Substitutions in an antibody Fv directed at a Nocardiaceae helix-turn-helix regulator

The site posed a problem of mixed chemistry: aromatic and aliphatic side chains, which favor burial, lay among arginines, serines and threonines, which need polar partners once water is displaced. It spanned helices, loops and strands of a helix-turn-helix transcriptional regulator from Nocardiaceae. All structures and outcomes described here were computed, and none was measured experimentally.

Target sequence: MATRTKKNRPPTRRKEVWMRVKDGGQIRRWRKQKHFSQRELAYLVRRTQSTIYLIETGKLTSITEDLGVAIAARLDVPWEDLFDAHEVEFMPAVAHAARSKSQPISA

Starting Fv: VH: EVQLQQSGPELVKPGASVKISCKTSGYIFTIYKIYWVKQSLGKSLEWIGGNDPQTDEITYKQFFKGKATLTVDKSSSTAYMELRSLTSEDSAVYYCARNNLDEPYVFAFWGQGTSVTVSS VL: DIVMTQSQKFMSTSVGDRVSVTCKSSQNINSFLAWYQQKPGQSPKALIYSASFRLSGVPDHFTGSGSGTDFTLTISNVQSADLAEYFCQQYLNDQSTFGGGTKLEIK

Co-folded model of the target and the binder:
């Protein structure tokens, strides 16, 4: 069983994080340079071929941070070259409308 | 605890309009898309369209252009669908639905549905 | 439009049986297919995406298979709680279409 290190942060706040794909065509070019099929890349990042296809064609532009980091790692490209990271603090009392703006946390 | 709470049933006359609300909670409204689906008695589920609150992009199925108008109010985390020029063929249950990030066309969360009955 | 056909409108089975719900698409949709369950009086619930991947919390007696044009949802060891209507959905592009549904009745 894999044991994960827990983060010690206040439970009344949580962060919503995601990544925005800069250019799906660039991801396609790097995948082809690594000689991966879409199916092979999907397997390596523990997703489906359909997810990779949608990313590369621009139909899926907001993805999980885990997926973005995994793709960049498998393509041997800094994730900052492929994605913009976003982070917004989520406060349960204002769940219907977020008060903080979505901003790249690195760029 | 993701919830999509839809407005209540509508009984309306032909030619009228109706506006269905979908109030969301338990997540950040602007990072997910909202989709609308029609379910008629004797027919399957029909995709109507989707609204991306992050980009303000709205997509309609061609059949529903001119029938449905999709809007959002980001300040209240609420999506709306207005149906105009109602006929008996518009009588159905209408759902709002939300995707997951990595599966943008898979409807992972659904509202409870809003029944619209058009009768003369 | 991509037409999704579920040839069996109704199926009757018994607790403990194995049943297969089929879905055909009018053109190749690769593995861009989802399955939904709708219990009486309830909203649809997503079960399977990408033809064969279960969503979190879906019991493992639901199994999806197929690719291209022919797809199957298999329910092994059917339980009374599986009384529902089952719909397939293609999502090859942003213009999703659904099958006509299959109502599963439990004797």
């Amino acid at each position: 069983m894999a044991t994960r290190t827990k983060k010690n942060r206040p439970p009344t706040r949580r962060k919503e994080v995601w990544m925005r794909v800069k250019d799906g065509g660039q991801i396609r070019r790097w995948r082809k340079q690594k000689h991966f099929s879409q199916r092979e890349l999907a397997y390596l990042v523990r997703r489906t071929q359909s997810t990779i296809y949608l990313i590369e064609t621009g139909k899926l532009t907001s993805i999980t941070e885990d997926l973005g980091v995994a793709i960049a790692a498998r393509l041997d490209v800094p994730w900052e070259d492929l994605f913009d990271a976003h982070e917004v603090e989520f406060m349960p009392a204002v769940a219907h409308a977020a008060r903080s703006k979505s901003q790249p946390i690195s760029a | 605890e993701v919830q999509l709470q839809q407005s209540g049933p509508e009984l309306v006359k032909p030619g009228a309009s109706v506006k269905i609300s979908c109030k969301t909670s338990g997540y950040i409204f602007t990072i997910y898309k909202i989709y609308w689906v029609k379910q008629s008695l004797g027919k399957s589920l029909e995709w109507i369209g989707g609204n991306d609150p992050q980009t303000d992009e709205i997509t309609y199925k061609q059949f529903f252009k001119g029938k449905a108008t999709l809007t959002v109010d980001k300040s209240s985390s609420t999506a709306y669908m207005e149906l105009r020029s109602l006929t008996s063929e518009d009588s159905a249950v209408y759902y709002c639905a939300r995707n997951n990030l990595d599966e943008p066309y898979v409807f992972a969360f659904w509202g409870q549905g809003t029944s619209v009955t058009v009768s003369s | 439009d991509i037409v999704m056909t579920q040839s069996q409108k109704f199926m009757s089975t018994s607790v403990g049986d194995r049943v297969s719900v089929t879905c055909k698409s009018s053109q190749n949709i690769n593995s861009f297919l989802a399955w939904y369950q709708q219990k009486p009086g309830q909203s649809p619930k997503a079960l399977i995406y990408s033809a064969s991947f279960r969503l979190s919390g879906v019991p493992d007696h639901f199994t999806g298979s197929g690719s291209g044009t022919d797809f199957t949802l298999t329910i092994s060891n059917v339980q009374s709680a599986d009384l529902a209507e089952y719909f397939c959905q293609q999502y090859l592009n942003d213009q999703s279409t659904f099958g006509g549904g299959t109502k599963l009745e439990i004797k």

The prefixes H: and L: mark the binder's heavy and light chains, and unprefixed residues belong to the target. Numbering is sequential along each chain and follows no antibody scheme. At each step, a script made substitutions in the incumbent, the best design up to that point.

Step 1. The binder with H:L101I/L:S50D was a much weaker predicted hit than the incumbent, here the starting design, and was discarded. H:Leu101 in CDR-H3 had rested against Ser62, Ile63 and Thr64, and L:Ser50 in CDR-L2 against Thr48. The variant could not be placed reliably. Branching nearer the backbone or a charge beside Thr48 might have spoiled the fit.

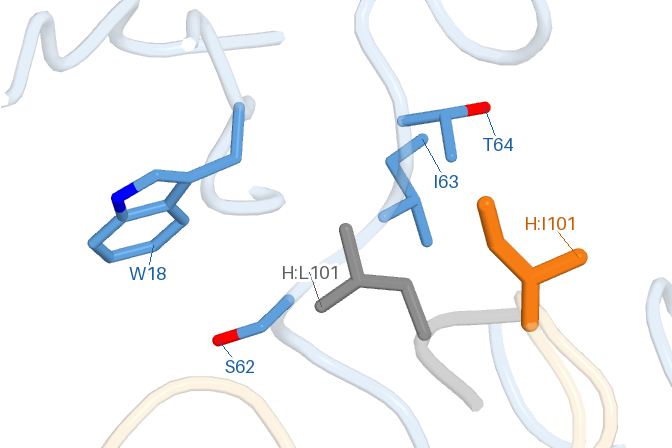
H:L101I beside Trp18, Ser62, Ile63 and Thr64, with the old side chain gray, the new one orange and target residues blue. Only one of the repeated predictions is pictured each time, with dashes for its possible hydrogen bonds; the text follows the consensus of the predictions, so the two can differ.

Step 2. The notable thing about H:Y27R/L:Y91L was that it left the predicted interaction essentially alone, so the incumbent stood. In a shifted pose, H:Arg27 in CDR-H1 lay against Phe90, where tyrosine had made no lasting contact. In CDR-L3, L:Tyr91 had grazed Ser50, whereas leucine had no steady partner. Neither tyrosine appeared essential.

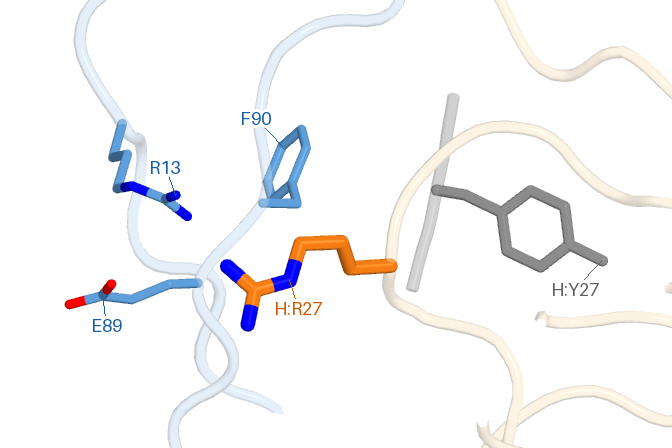
H:Y27R near Arg13, Glu89 and Phe90, with the old binder superimposed on the new pose.

Step 3. The model suggested that H:I31R/L:Y91R left affinity far lower than before, and the pair was rejected. H:Ile31 in CDR-H1 had lain against Trp18, and L:Tyr91 had only brushed Ser50. No dependable structure emerged. Losing a compact hydrophobic contact, or bringing positive charge toward an arginine-bearing site, could each have been responsible.

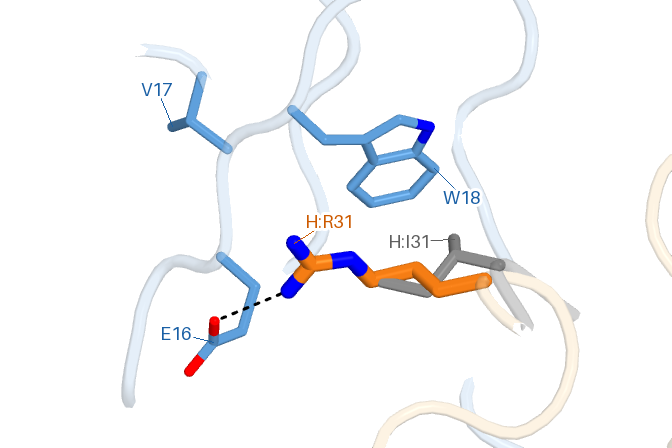
H:I31R beside Glu16, Val17 and Trp18.

Step 4. With H:Q54V/L:D94E, the binder was predicted to be a comparable hit, and the incumbent was retained. H:Gln54 in CDR-H2 had hydrogen-bonded to Arg20 and Ser62; valine, lacking a polar group, merely skimmed them and Trp18. Neither acid at L:94 in CDR-L3 engaged the target steadily. The glutamine's bonds therefore seemed to contribute little net benefit.

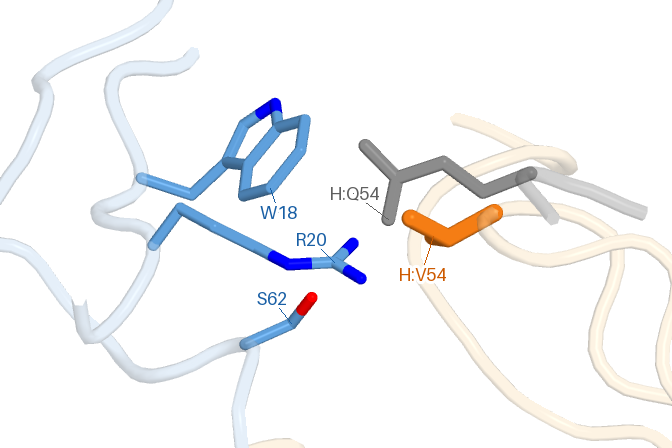
H:Q54V among Trp18, Arg20 and Ser62.

Step 5. H:Y27R/H:L101V greatly weakened the predicted interaction and was dropped. The complex was too uncertain for new contacts to be assigned. Because H:Y27R had been tolerated in step 2, suspicion fell on valine, which is shorter than leucine and branches earlier, and may have fitted poorly against Ser62, Ile63 and Thr64.

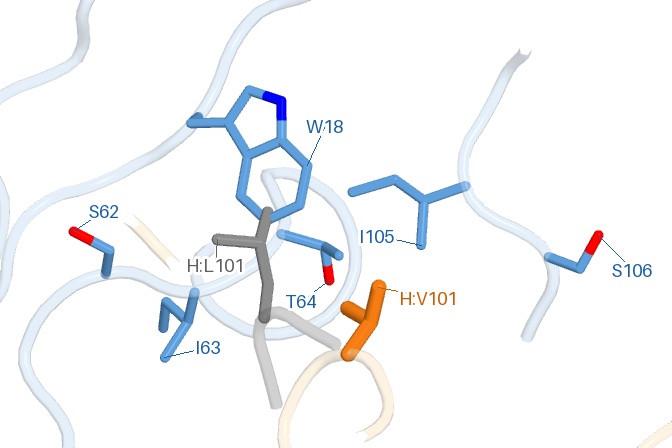
H:L101V with Trp18, Ser62, Ile63 and Thr64 nearby.

Step 6. Modelling indicated that H:I28V/L:S31D left affinity far higher than before, and this variant became the incumbent. H:Ile28 in CDR-H1 had contacted Glu16, Val88 and Phe90 on the strands. In a shifted pose, valine met Glu16, Trp18 and Val88 and formed a backbone hydrogen bond to Glu16. In CDR-L1, L:Asp31 lightly touched Gln49 and Ser50, where serine had lacked a stable contact. A smaller side chain may have let CDR-H1 settle closer, and an acid may have suited the polar helical surface, but their contributions were not separated.

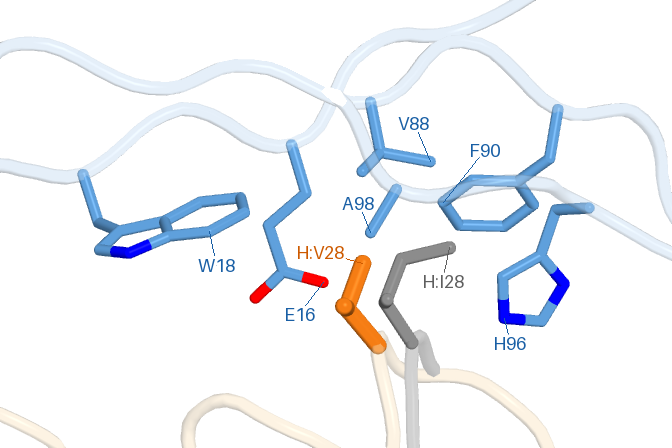
H:I28V among Glu16, Trp18, Val88 and Phe90.

Step 7. The binder carrying H:E103R/L:F53M was a much weaker hit by prediction and was set aside. H:Glu103 in CDR-H3 had hydrogen-bonded to Thr48 and Thr51, whereas arginine placed a positive charge close to Arg47. L:Phe53 in CDR-L2 had leaned on Thr48, which methionine scarcely reached. The pose moved, and a new hydrogen bond from H:Lys33 to the Lys59 backbone evidently failed to offset the likely repulsion and lost contacts.

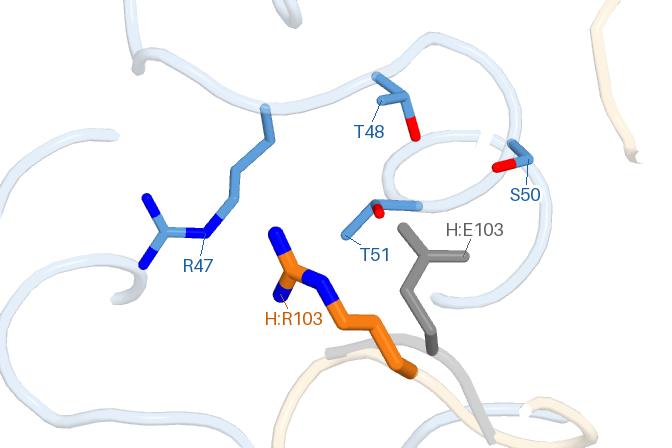
H:E103R near Arg47, Thr48, Ser50 and Thr51.

Step 8. The predicted effect of H:P104V/H:Y105A was to weaken the interaction severely, so the incumbent remained. In CDR-H3, H:Pro104 had covered Leu54 and Leu60, and H:Tyr105 had also met Leu54. No credible arrangement was found for the variant. Removing both proline's backbone restraint and the aromatic ring plausibly undid this hydrophobic contact.

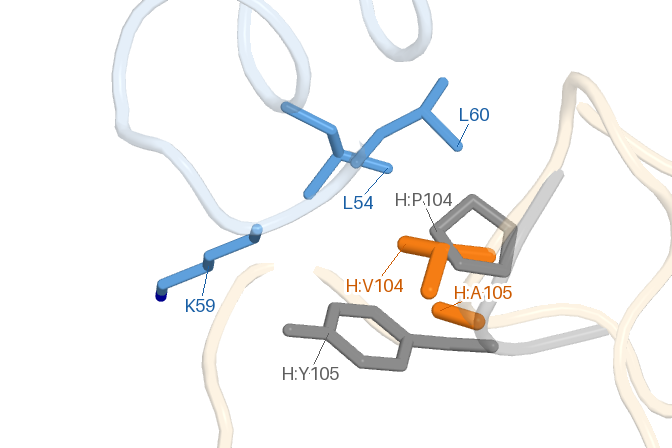
H:P104V/H:Y105A beside Leu54, Lys59 and Leu60.

Step 9. According to the model, H:L101D/H:Y105P left affinity much lower, and the pair was not kept. Again the binding geometry was unresolved. Aspartate put a charge where leucine had met Ser62, Ile63 and Thr64, while proline removed the ring beside Leu54 and may have distorted CDR-H3.

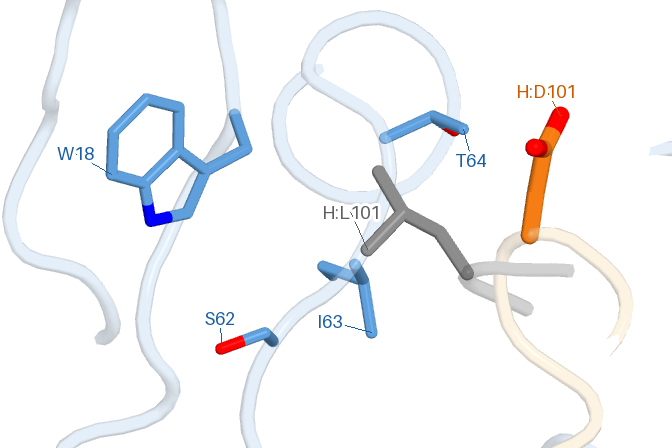
H:L101D near Trp18, Ser62, Ile63 and Thr64, with the variant overlaid on the earlier design's pose.

Step 10. The H:D102E/H:Y105I binder was predicted to be a far weaker hit and was discarded. H:Asp102 in CDR-H3 had formed a salt bridge with Arg47, a backbone hydrogen bond to Thr51 and hydrogen bonds to both side chain and backbone of Thr64, while contacting Leu67. The variant gave no trustworthy complex. Glutamate kept the charge, but its extra methylene may have overshot this network; loss of the tyrosine at Leu54 was another possible cause.

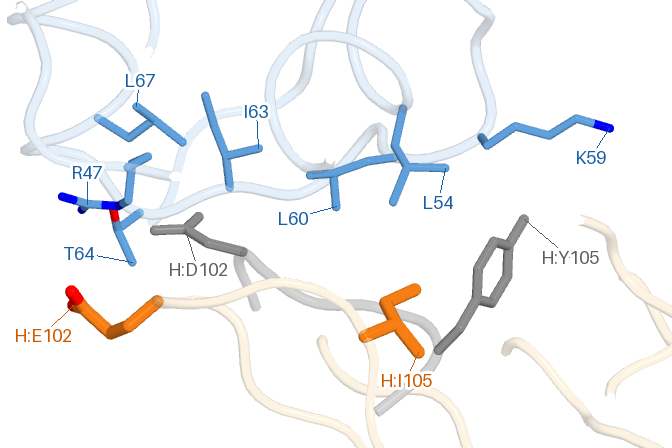
H:D102E/H:Y105I near Arg47, Leu54, Thr64 and Leu67, with the variant overlaid on the earlier design's pose.

Step 11. H:T30Y/L:Y91N strengthened the predicted interaction, and both substitutions were carried forward. H:Thr30 in CDR-H1 had made no persistent contact, whereas tyrosine reached Trp18, suggesting useful burial of aromatic surface. L:Asn91 gave up the marginal contact with Ser50. As the pose adjusted, framework residue L:Tyr49 came against Thr48, and H:Val28 lost its backbone bond to Glu16. The new ring offered the most visible explanation, though it was not tested alone.

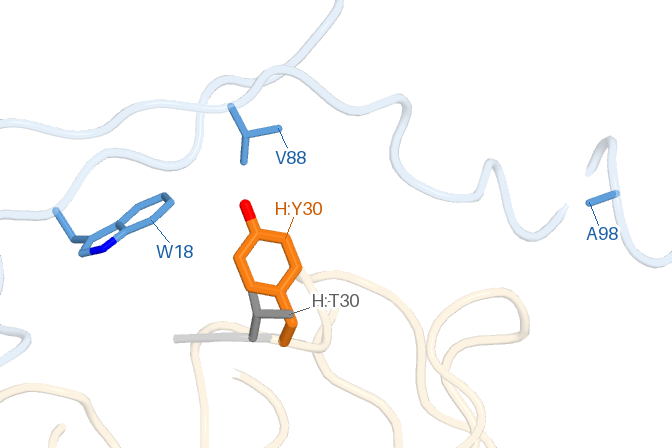
H:T30Y near Trp18, Val88 and Ala98.

Step 12. The model put affinity far lower after H:Y30D/H:L101I, and the incumbent was unchanged. Aspartate lost the tyrosine's contact with Trp18. H:Leu101 had touched both Ile63 and Thr64, but isoleucine retained only Ile63. Two patches of nonpolar contact thus shrank together, and either could have accounted for the decline.

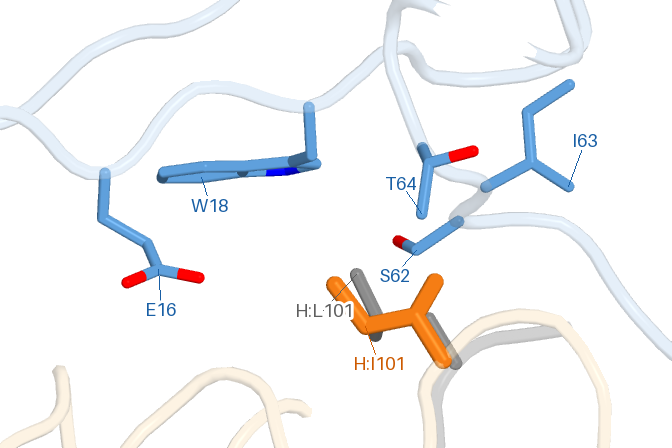
H:L101I beside Trp18, Ser62, Ile63 and Thr64.

Step 13. With H:Y30W/H:P104L, the binder was a much weaker predicted hit and was rejected. Tryptophan still met Trp18, and leucine kept the proline's contacts with Leu54 and Leu60 while adding Lys59. H:Val28 regained its bond to Glu16, H:Tyr32 reached Glu16 and H:Gln54 settled against Arg20, although H:Asp102 lost close packing with Arg47. The contacts did not readily explain so large a loss; CDR-H3 may have depended on proline's rigidity.

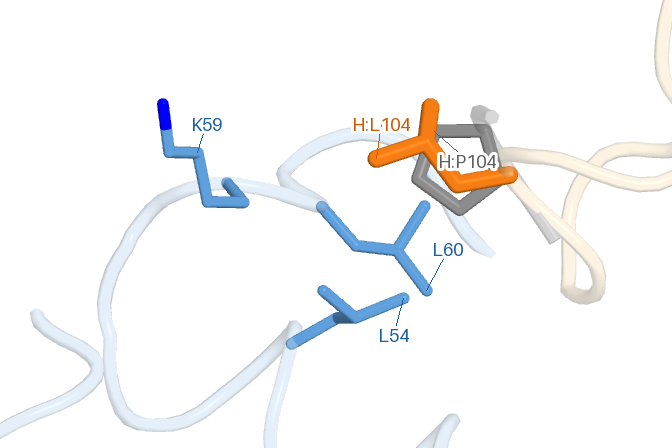
H:P104L beside Leu54, Lys59 and Leu60.

Step 14. H:L101M/H:P104S was predicted to weaken the interaction greatly and was not adopted. Methionine preserved contact with Ile63 and Thr64 and extended to Trp18. Serine exchanged the proline's cover of Leu54 and Leu60 for a hydrogen bond to the Lys59 backbone, which H:Lys33 also bonded. In the altered pose, H:Gln54 lay against Arg20, and H:Asp102 packed with Ile63 instead of Arg47. The added contacts apparently could not replace hydrophobic burial and the original loop shape.

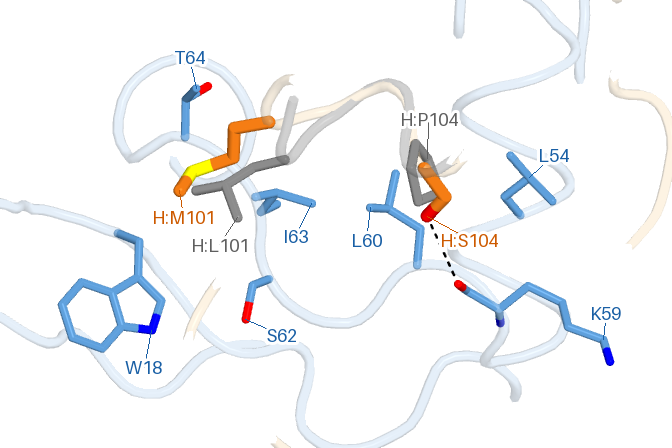
H:L101M/H:P104S among Trp18, Leu54, Lys59, Leu60, Ile63 and Thr64.

Step 15. The model suggested that L:N30Q/L:Q95P left affinity higher than before, and the variant became the incumbent. L:Asn30 in CDR-L1 had lacked a steady partner, while the longer glutamine reached Tyr53. Neither residue at L:95 in CDR-L3 engaged the target, so any effect of proline was presumably indirect. H:Glu103 gained a salt bridge with Arg47, and H:Tyr105 gained a hydrogen bond to Thr48 and contact with Ser50, while L:Ser50 lost its bond to Thr48. The benefit could not be assigned to either substitution alone.

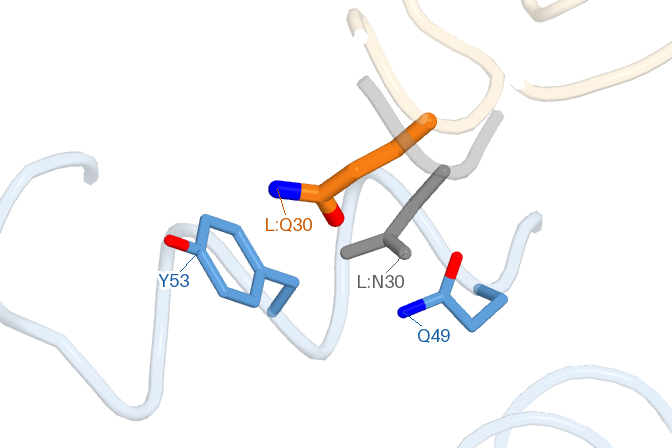
L:N30Q beside Gln49 and Tyr53.

The best design overall came from step 15 and combined H:I28V/H:T30Y/L:N30Q/L:S31D/L:Y91N/L:Q95P. Its interface was modelled with confidence, and its predicted binding far exceeded that of the starting Fv.

Final Fv: VH: EVQLQQSGPELVKPGASVKISCKTSGYVFYIYKIYWVKQSLGKSLEWIGGNDPQTDEITYKQFFKGKATLTVDKSSSTAYMELRSLTSEDSAVYYCARNNLDEPYVFAFWGQGTSVTVSS VL: DIVMTQSQKFMSTSVGDRVSVTCKSSQNIQDFLAWYQQKPGQSPKALIYSASFRLSGVPDHFTGSGSGTDFTLTISNVQSADLAEYFCQQNLNDPSTFGGGTKLEIK

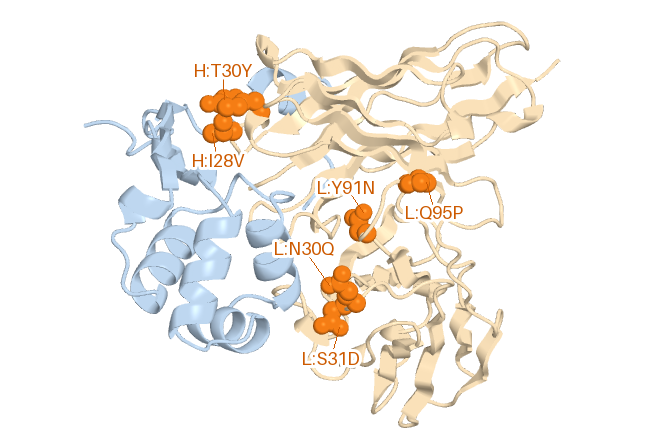
The whole final complex, with the target pale blue, the binder pale orange and side chains that differ from the start as orange spheres.

The predictions favored an intact CDR-H3 as the core of the interface: leucine at H:101 against Ser62, Ile63 and Thr64, a short acid at H:102 linking Arg47 with Thr64, a second acid at H:103 for Arg47, proline at H:104 over Leu54 and Leu60, and tyrosine at H:105 covering Leu54 while hydrogen-bonding to Thr48 and Thr51. Every variant altered there fared much worse, although each carried two substitutions, leaving individual requirements as inferences.

Around this core, the predictions favored compact aliphatic side chains at H:28 and H:31 and tyrosine at H:30, together covering Glu16, Trp18, Val88 and Phe90. In the light chain, the preferred design placed glutamine at L:30 against Tyr53, an acid at L:31 in a salt bridge with Arg39, and aromatic rings at L:32 on the helical surface and at L:49 and L:53 against Thr48. H:27, H:54, L:91 and L:94 tolerated some variation. The predictions argued against positive charge near Arg47, charged replacements for the residues covering Trp18, and even conservative changes to the shape of CDR-H3.